# Side-chain recognition between a minibinder and a VapC toxin

The target was a VapC family toxin of a type II toxin-antitoxin system from Treponema sp.

Target sequence: MQSIYLLDTNIVSEITKLKPEQKVLNRIYKARNISCISSVGFDEMLYGVKKLPSCKKKDDLFSFCVDFIQSNFEIVPFDLHASWIHSDIRQRLESKGKKAPLADSMIAATAIANNLVLVTRNTKDFDEIKEVSTLMVENWFE

Starting sequence of the 66-residue binder: MKSKKSDKNFKARLELAVQIFAVIFGGDEEDYEELKELFKELTGEEIEDPRSMTYKEFMEIYERAQ

All structures and effects on binding were predicted by computation, and none was measured.

## The aromatic anchors at binder positions 55 and 10

The first variant, V18I/Y55W, was predicted to bind far less strongly than its parent, meaning the best design so far, here the starting sequence. In the binder's first helix, V18 had rested against target I15, P20 and L25, whereas isoleucine reached only L25. In the third helix, tryptophan kept the tyrosine's contacts with target D60, S63 and F64, and added packing against F68 and a hydrogen bond to D67. Those additions did not make a better design, although either swap could have caused the loss.

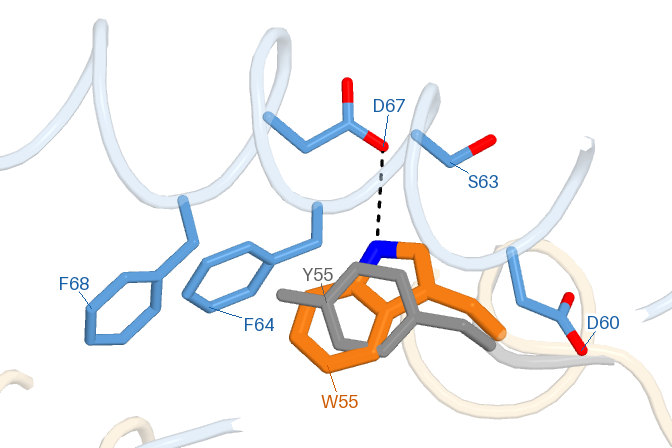
Y55W is shown near target D60, S63, F64, D67 and F68, with the old side chain gray, the new one orange and the target's residues blue. Dashes in these pictures mark polar contacts in a single prediction; a bond that most other predictions lack is treated as absent in the text.

The computed verdict on Y55H was greatly reduced binding. Binder Y55 had made a backbone hydrogen bond to target D60 and lain against D60, S63 and F64; with histidine, the binder could not be placed reliably. The smaller, more polar ring probably covered this patch less well.

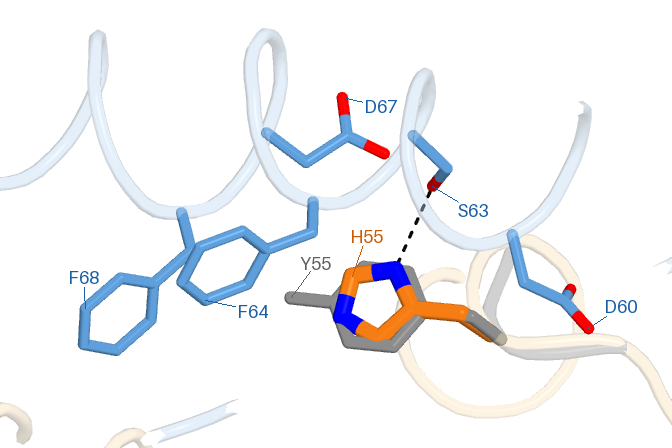
Y55H is shown with target D60, S63, F64, D67 and F68.

With S3T/F10M, predicted binding went down. Binder S3, in the N-terminal loop, had only grazed target S71, and threonine made no lasting contact. In the first helix, F10 had fitted among target Y29, R32, F68 and N72, and methionine kept all but Y29. Binder L14 also lost touch with that tyrosine, and binder D7 lost its hydrogen bond to target N33. Removing the ring was the likelier cause, though it was not tested alone.

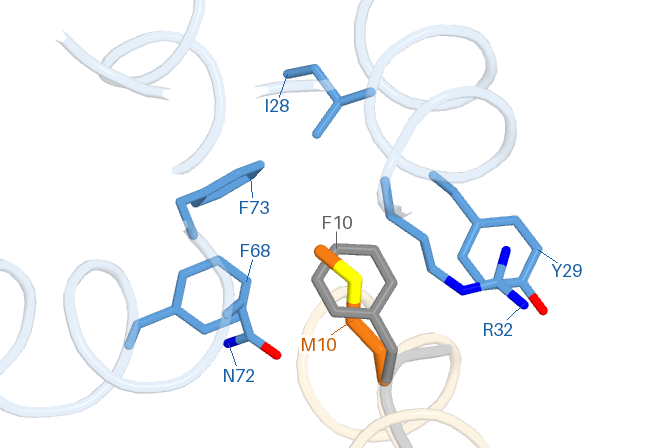
F10M is shown among target Y29, R32, F68 and N72.

## The hydrophobic face of the first helix

Relative to the parent, L14N/I24F/R51V sharply lowered predicted affinity. Binder L14 had sat against target I15, Y29 and F68, and binder I24 against target K57 and D60, while the binder's loop residue R51 only brushed target K56. The variant had no dependable binding geometry. A polar amide in a hydrophobic cluster was a plausible cause, but the three swaps could not be separated.

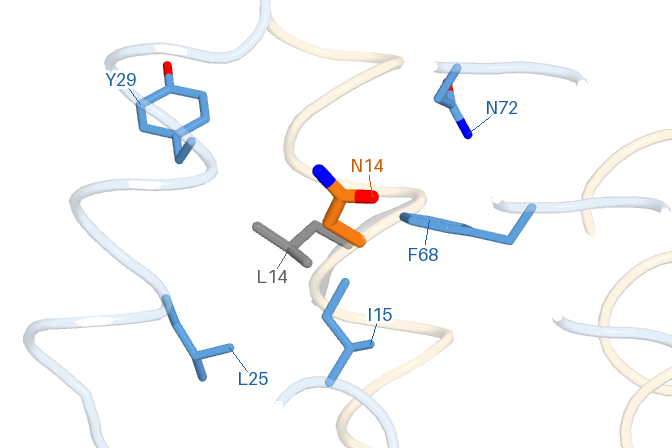
L14N is shown near target I15, L25, Y29 and F68, with the variant laid onto the parent's pose.

Predicted affinity after L14K was greatly reduced. The leucine's packing against target I15, Y29 and F68 gave way to a complex of uncertain structure. This swap isolated position 14 and suggested that its nonpolar surroundings could not compensate a charged group for the loss of water.

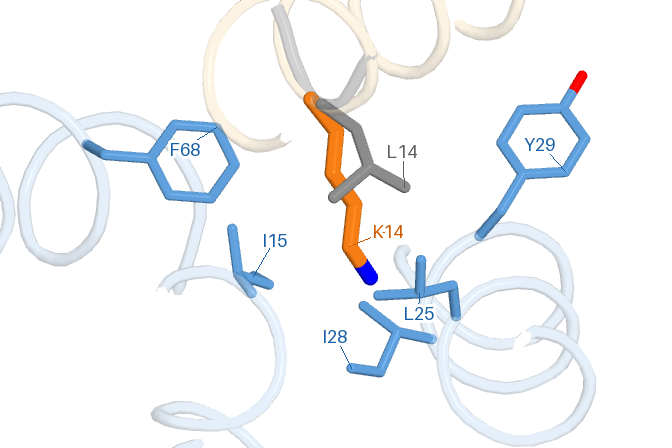
L14K is shown near target I15, L25, Y29 and F68, with the variant superimposed on the parent's pose.

The K11F/F21Q/T54R swaps seemed to hurt modelled binding severely. Binder K11 had leaned on target Y29, binder F21 had nestled among target T16, D60, L61 and F64, and the binder's loop residue T54 had made only glancing contact. No trustworthy arrangement emerged for the variant. Trading the well-surrounded F21 ring for a polar side chain may have been costly, but its share of the loss was unknown.

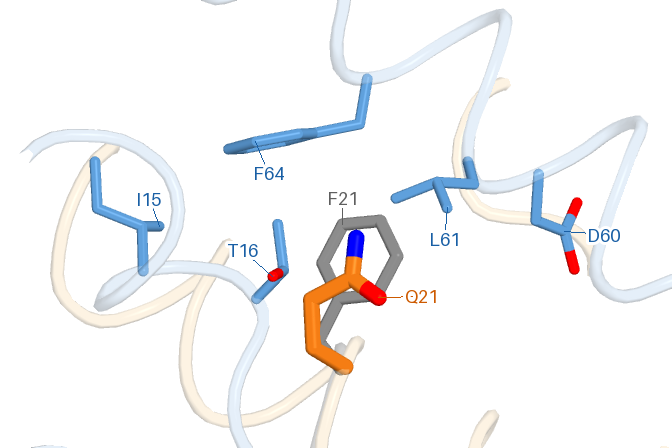
F21Q is shown with target I15, T16, D60, L61 and F64.

The L14A/I24M variant was expected to bind far less strongly than the parent. Its position on the target was unresolved, leaving no new contacts to inspect. Alanine was probably too short to fill the leucine's place between target I15, Y29 and F68, although methionine might also have disturbed the packing against target K57 and D60.

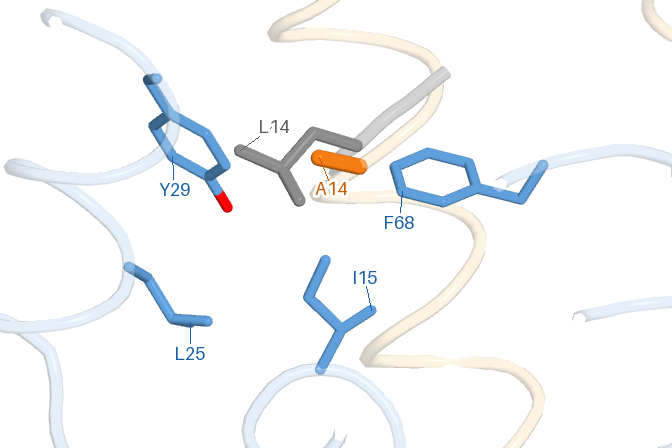
L14A is shown with target I15, L25, Y29 and F68.

For K5N/L14F/F21P, the predicted verdict was much weaker binding. Binder K5, in the N-terminal loop, had scarcely reached target R32, but the other two swaps altered the middle of the interface, and again no reliable complex resulted. Phenylalanine may have crowded the leucine's site, while proline removed an aromatic ring and, lacking a backbone NH, could have distorted the helix.

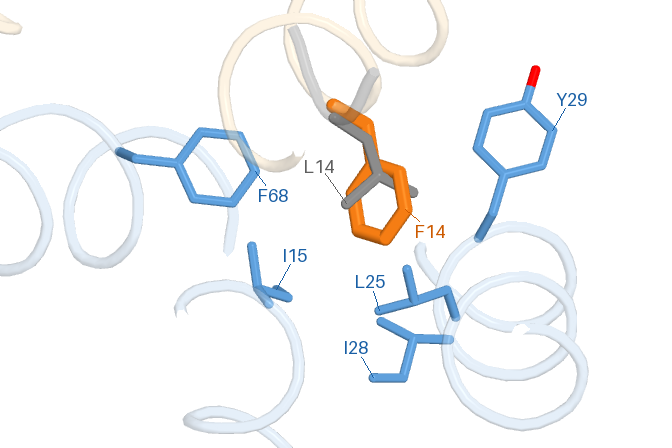
L14F is shown with target I15, L25, I28, Y29 and F68.

## Binder position 10 and the approach to the third helix

With F10M/M53L, computed binding fell steeply. Methionine at position 10 retained target Y29, R32 and N72 but lost F68, and binder D7 exchanged its hydrogen bond to target N33 for packing against R32. In the loop before the third helix, L53 preserved the backbone hydrogen bond to target K56. Both variants containing F10M thus lost an aromatic partner, though the contacts did not explain why this one fared worse.

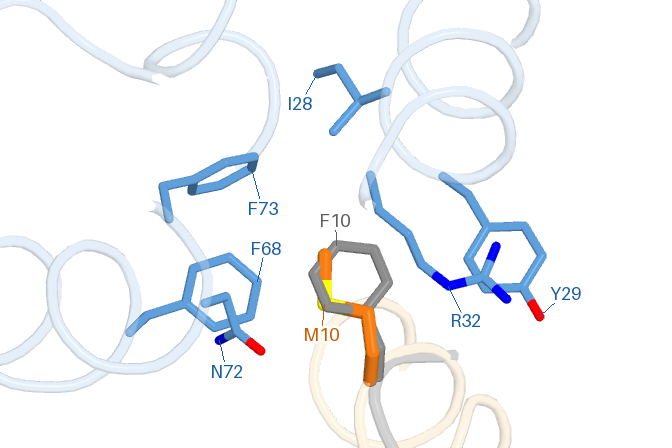
F10M is shown with target Y29, R32, F68, N72 and F73.

Against the parent as baseline, F10Y lowered predicted affinity. Tyrosine still met target Y29, R32 and N72, but no longer F68. The added hydroxyl may have shifted the ring away from that hydrophobic neighbour, suggesting that aromatic character alone was insufficient here.

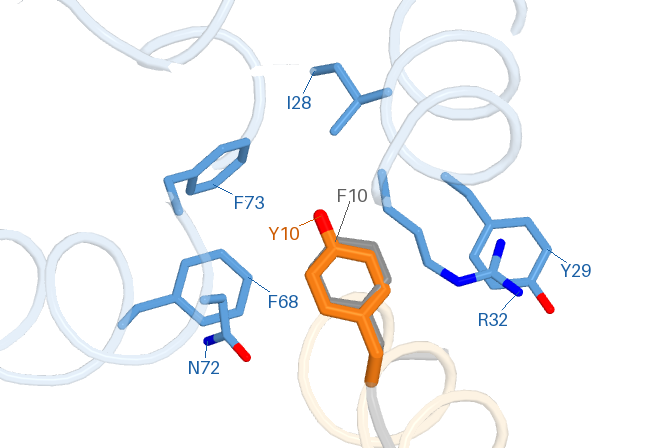
F10Y is shown with target Y29, R32, F68, N72 and F73.

Modelled affinity after M53V/K56R was improved. Valine kept the loop's backbone hydrogen bond to target K56. The binder's own K56, in the third helix, had only skimmed target D60 and S63, whereas arginine settled against S63 and formed a salt bridge with D67. Its longer reach and broad charged group offered a likely explanation, although valine may have contributed. This variant replaced the starting design as the parent.

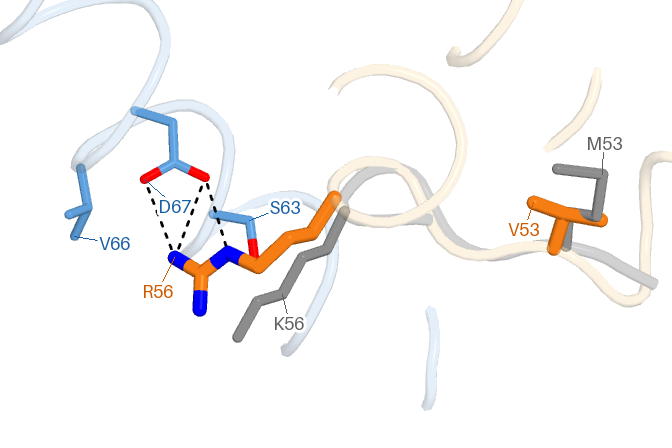
K56R and M53V are shown with target S63, V66 and D67.

## The second helix and the far end of the first

The D31H swap appeared to hurt predicted binding. Neither residue at this site in the binder's second helix held a stable contact with the target. Elsewhere, binder A17 lost target F68, while binder V18 gained contact with target P20 and binder R51 a backbone hydrogen bond to target K56. These mixed shifts gave no clear explanation.

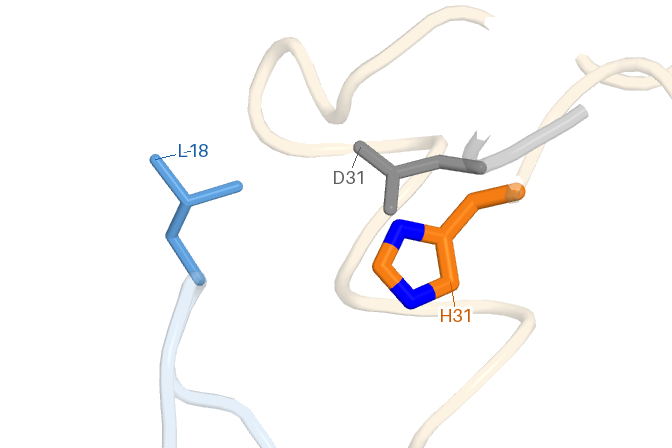
D31H is shown with target L18.

The K4M/A22L/F25D variant was computed to bind far less strongly than the parent. Binder position 4 stayed disengaged, and L22 pressed against target L18, which alanine had hardly reached. Binder F25 had covered target K57 and L61; aspartate instead touched L18 and formed a salt bridge with K57, giving up L61. The new ion pair may have been poor compensation for lost hydrophobic packing, though the bulkier L22 could also have been responsible.

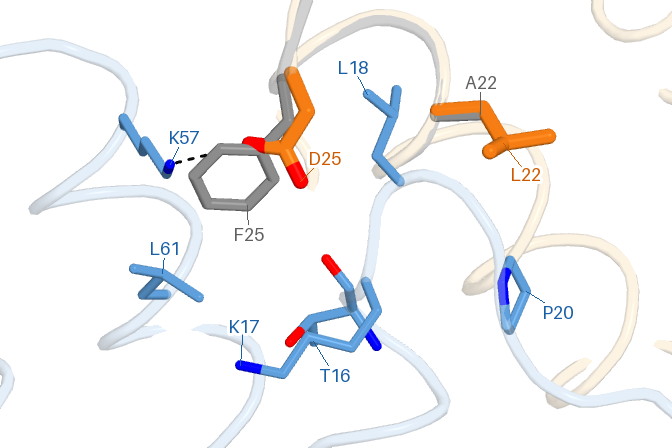
F25D and A22L are shown with target T16, L18, K57 and L61.

The modelled verdict on F21M was reduced binding. Methionine kept target T16, L61 and F64 but lost D60. Farther away, binder D7 lost its hydrogen bond to target N33, and binder F10 its contact with target F73. A flexible chain seemed only a partial substitute for the flat ring, which may have helped seat the whole helix.

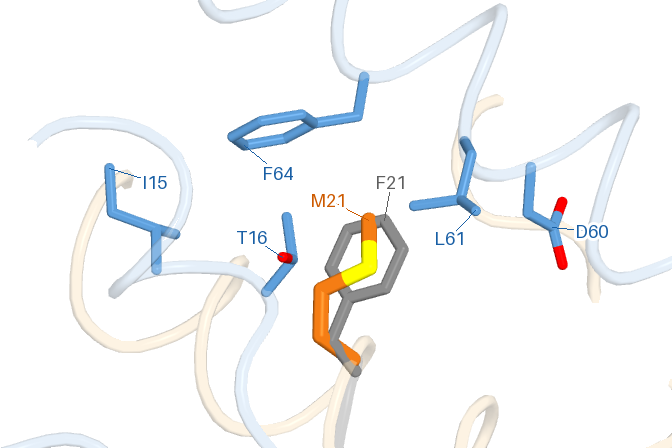
F21M is shown with target I15, T16, D60, L61 and F64.

With F21Y/F25Y, predicted binding dropped sharply. Both phenylalanines had lain against target L61 and its neighbours, whereas the double tyrosine variant found no well-defined placement. At least one of the sites apparently lacked the room or the hydrogen-bond partner for a hydroxyl at the ring's tip.

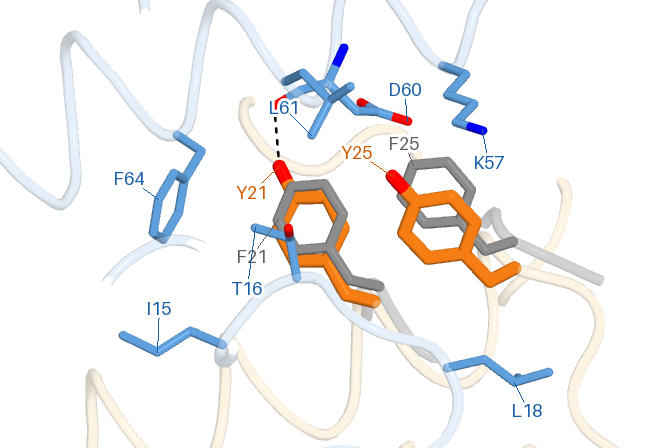
F21Y and F25Y are shown with target T16, L18, K57, D60, L61 and F64.

## The N-terminal loop and the edges of the interface

K4R kept predicted affinity at about the parent's level. Neither lysine nor arginine in this binder loop engaged the target consistently, and the positive charge was conserved. The parent was retained.

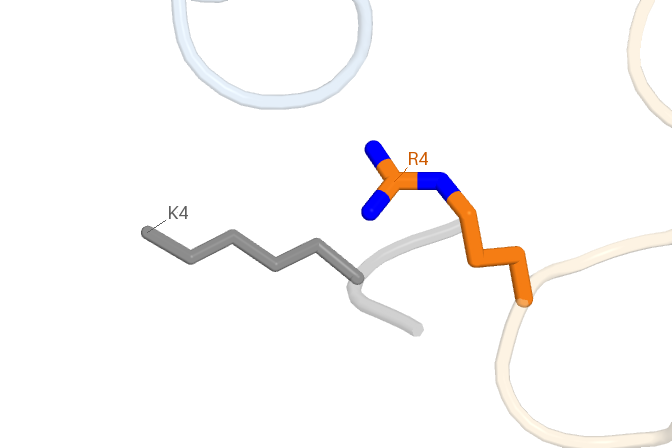
K4R is shown with the old binder laid onto the new pose and no target residue close enough to be drawn.

Computed affinity after K2F/K4R/I24T was improved. Binder positions 2 and 4 remained without persistent contacts. In the first helix, T24 preserved the isoleucine's packing against target K57 and D60 and added a hydrogen bond to D60. Threonine is branched like isoleucine but carries a hydroxyl, which plausibly suited these charged neighbours. K4R alone had done little, but a contribution from K2F could not be excluded. All three swaps passed into the new parent.

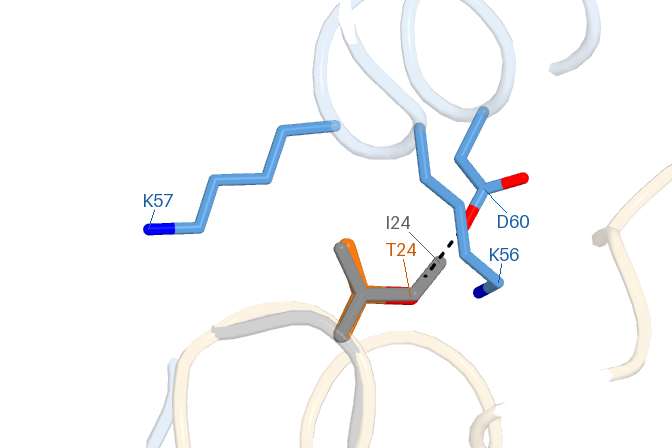
I24T is shown with target K56, K57 and D60.

The F25M swap helped predicted binding. Methionine kept the ring's contacts with target K57 and L61 and also reached T16 and L18, while neighbouring binder T24 gained a hydrogen bond to target K56. A flexible, nonpolar chain probably followed this surface better than a rigid ring, without the polarity that aspartate or tyrosine had introduced. The variant became the parent.

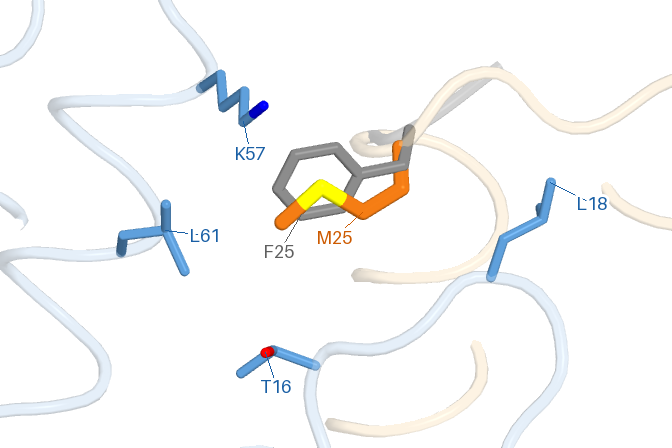
F25M is shown with target T16, L18, K57 and L61.

The K11Q/D31N variant was predicted to bind about as strongly as the parent. Binder Q11 rested on target Y29 as lysine had, and N31, like aspartate, only grazed target L18. Neither charge appeared essential, although opposing effects could have cancelled. These swaps were not carried forward.

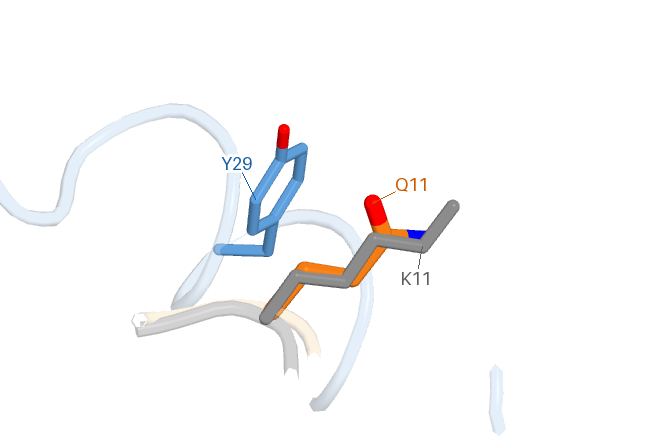
K11Q is shown beside target Y29.

## The assembled interface

The best design overall carried K2F/K4R/I24T/F25M/M53V/K56R. It had a confidently modelled interface and was predicted to bind far better than the starting design.

Final sequence: MFSRKSDKNFKARLELAVQIFAVTMGGDEEDYEELKELFKELTGEEIEDPRSVTYREFMEIYERAQ

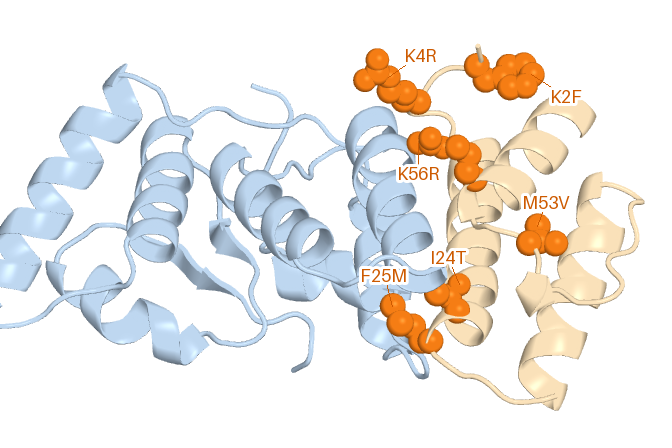
The final complex is shown with the target pale blue, the binder pale orange and the side chains that differ from the start as orange spheres.

The predictions favored a hydrophobic stripe along the binder's first helix. Phenylalanine was preferred at position 10, against target Y29 and F68, and at position 21, against target L61 and F64. Between them, leucine suited position 14, supported by the small nonpolar A17 and V18. Toward the helix's end, the favored residues were a threonine at 24, able to hydrogen-bond to target K56 and D60, and a flexible methionine at 25.

On the binder's adjoining loop and third helix, the predictions favored tyrosine at 55 against target F64, together with valine at 53 and an arginine at 56 that reached target D67. Binder position 11 tolerated glutamine, and position 4 either lysine or arginine.

The clearest things to avoid, from single swaps, were lysine at 14, histidine at 55 or 31, tyrosine at 10 and methionine at 21. Combined swaps also cautioned against resizing position 14 or adding polarity at 21 and 25. Overall, the predictions favored closely fitting nonpolar side chains at the centre of this interface, with hydrogen bonds and salt bridges added at its edges wherever the packing could be preserved.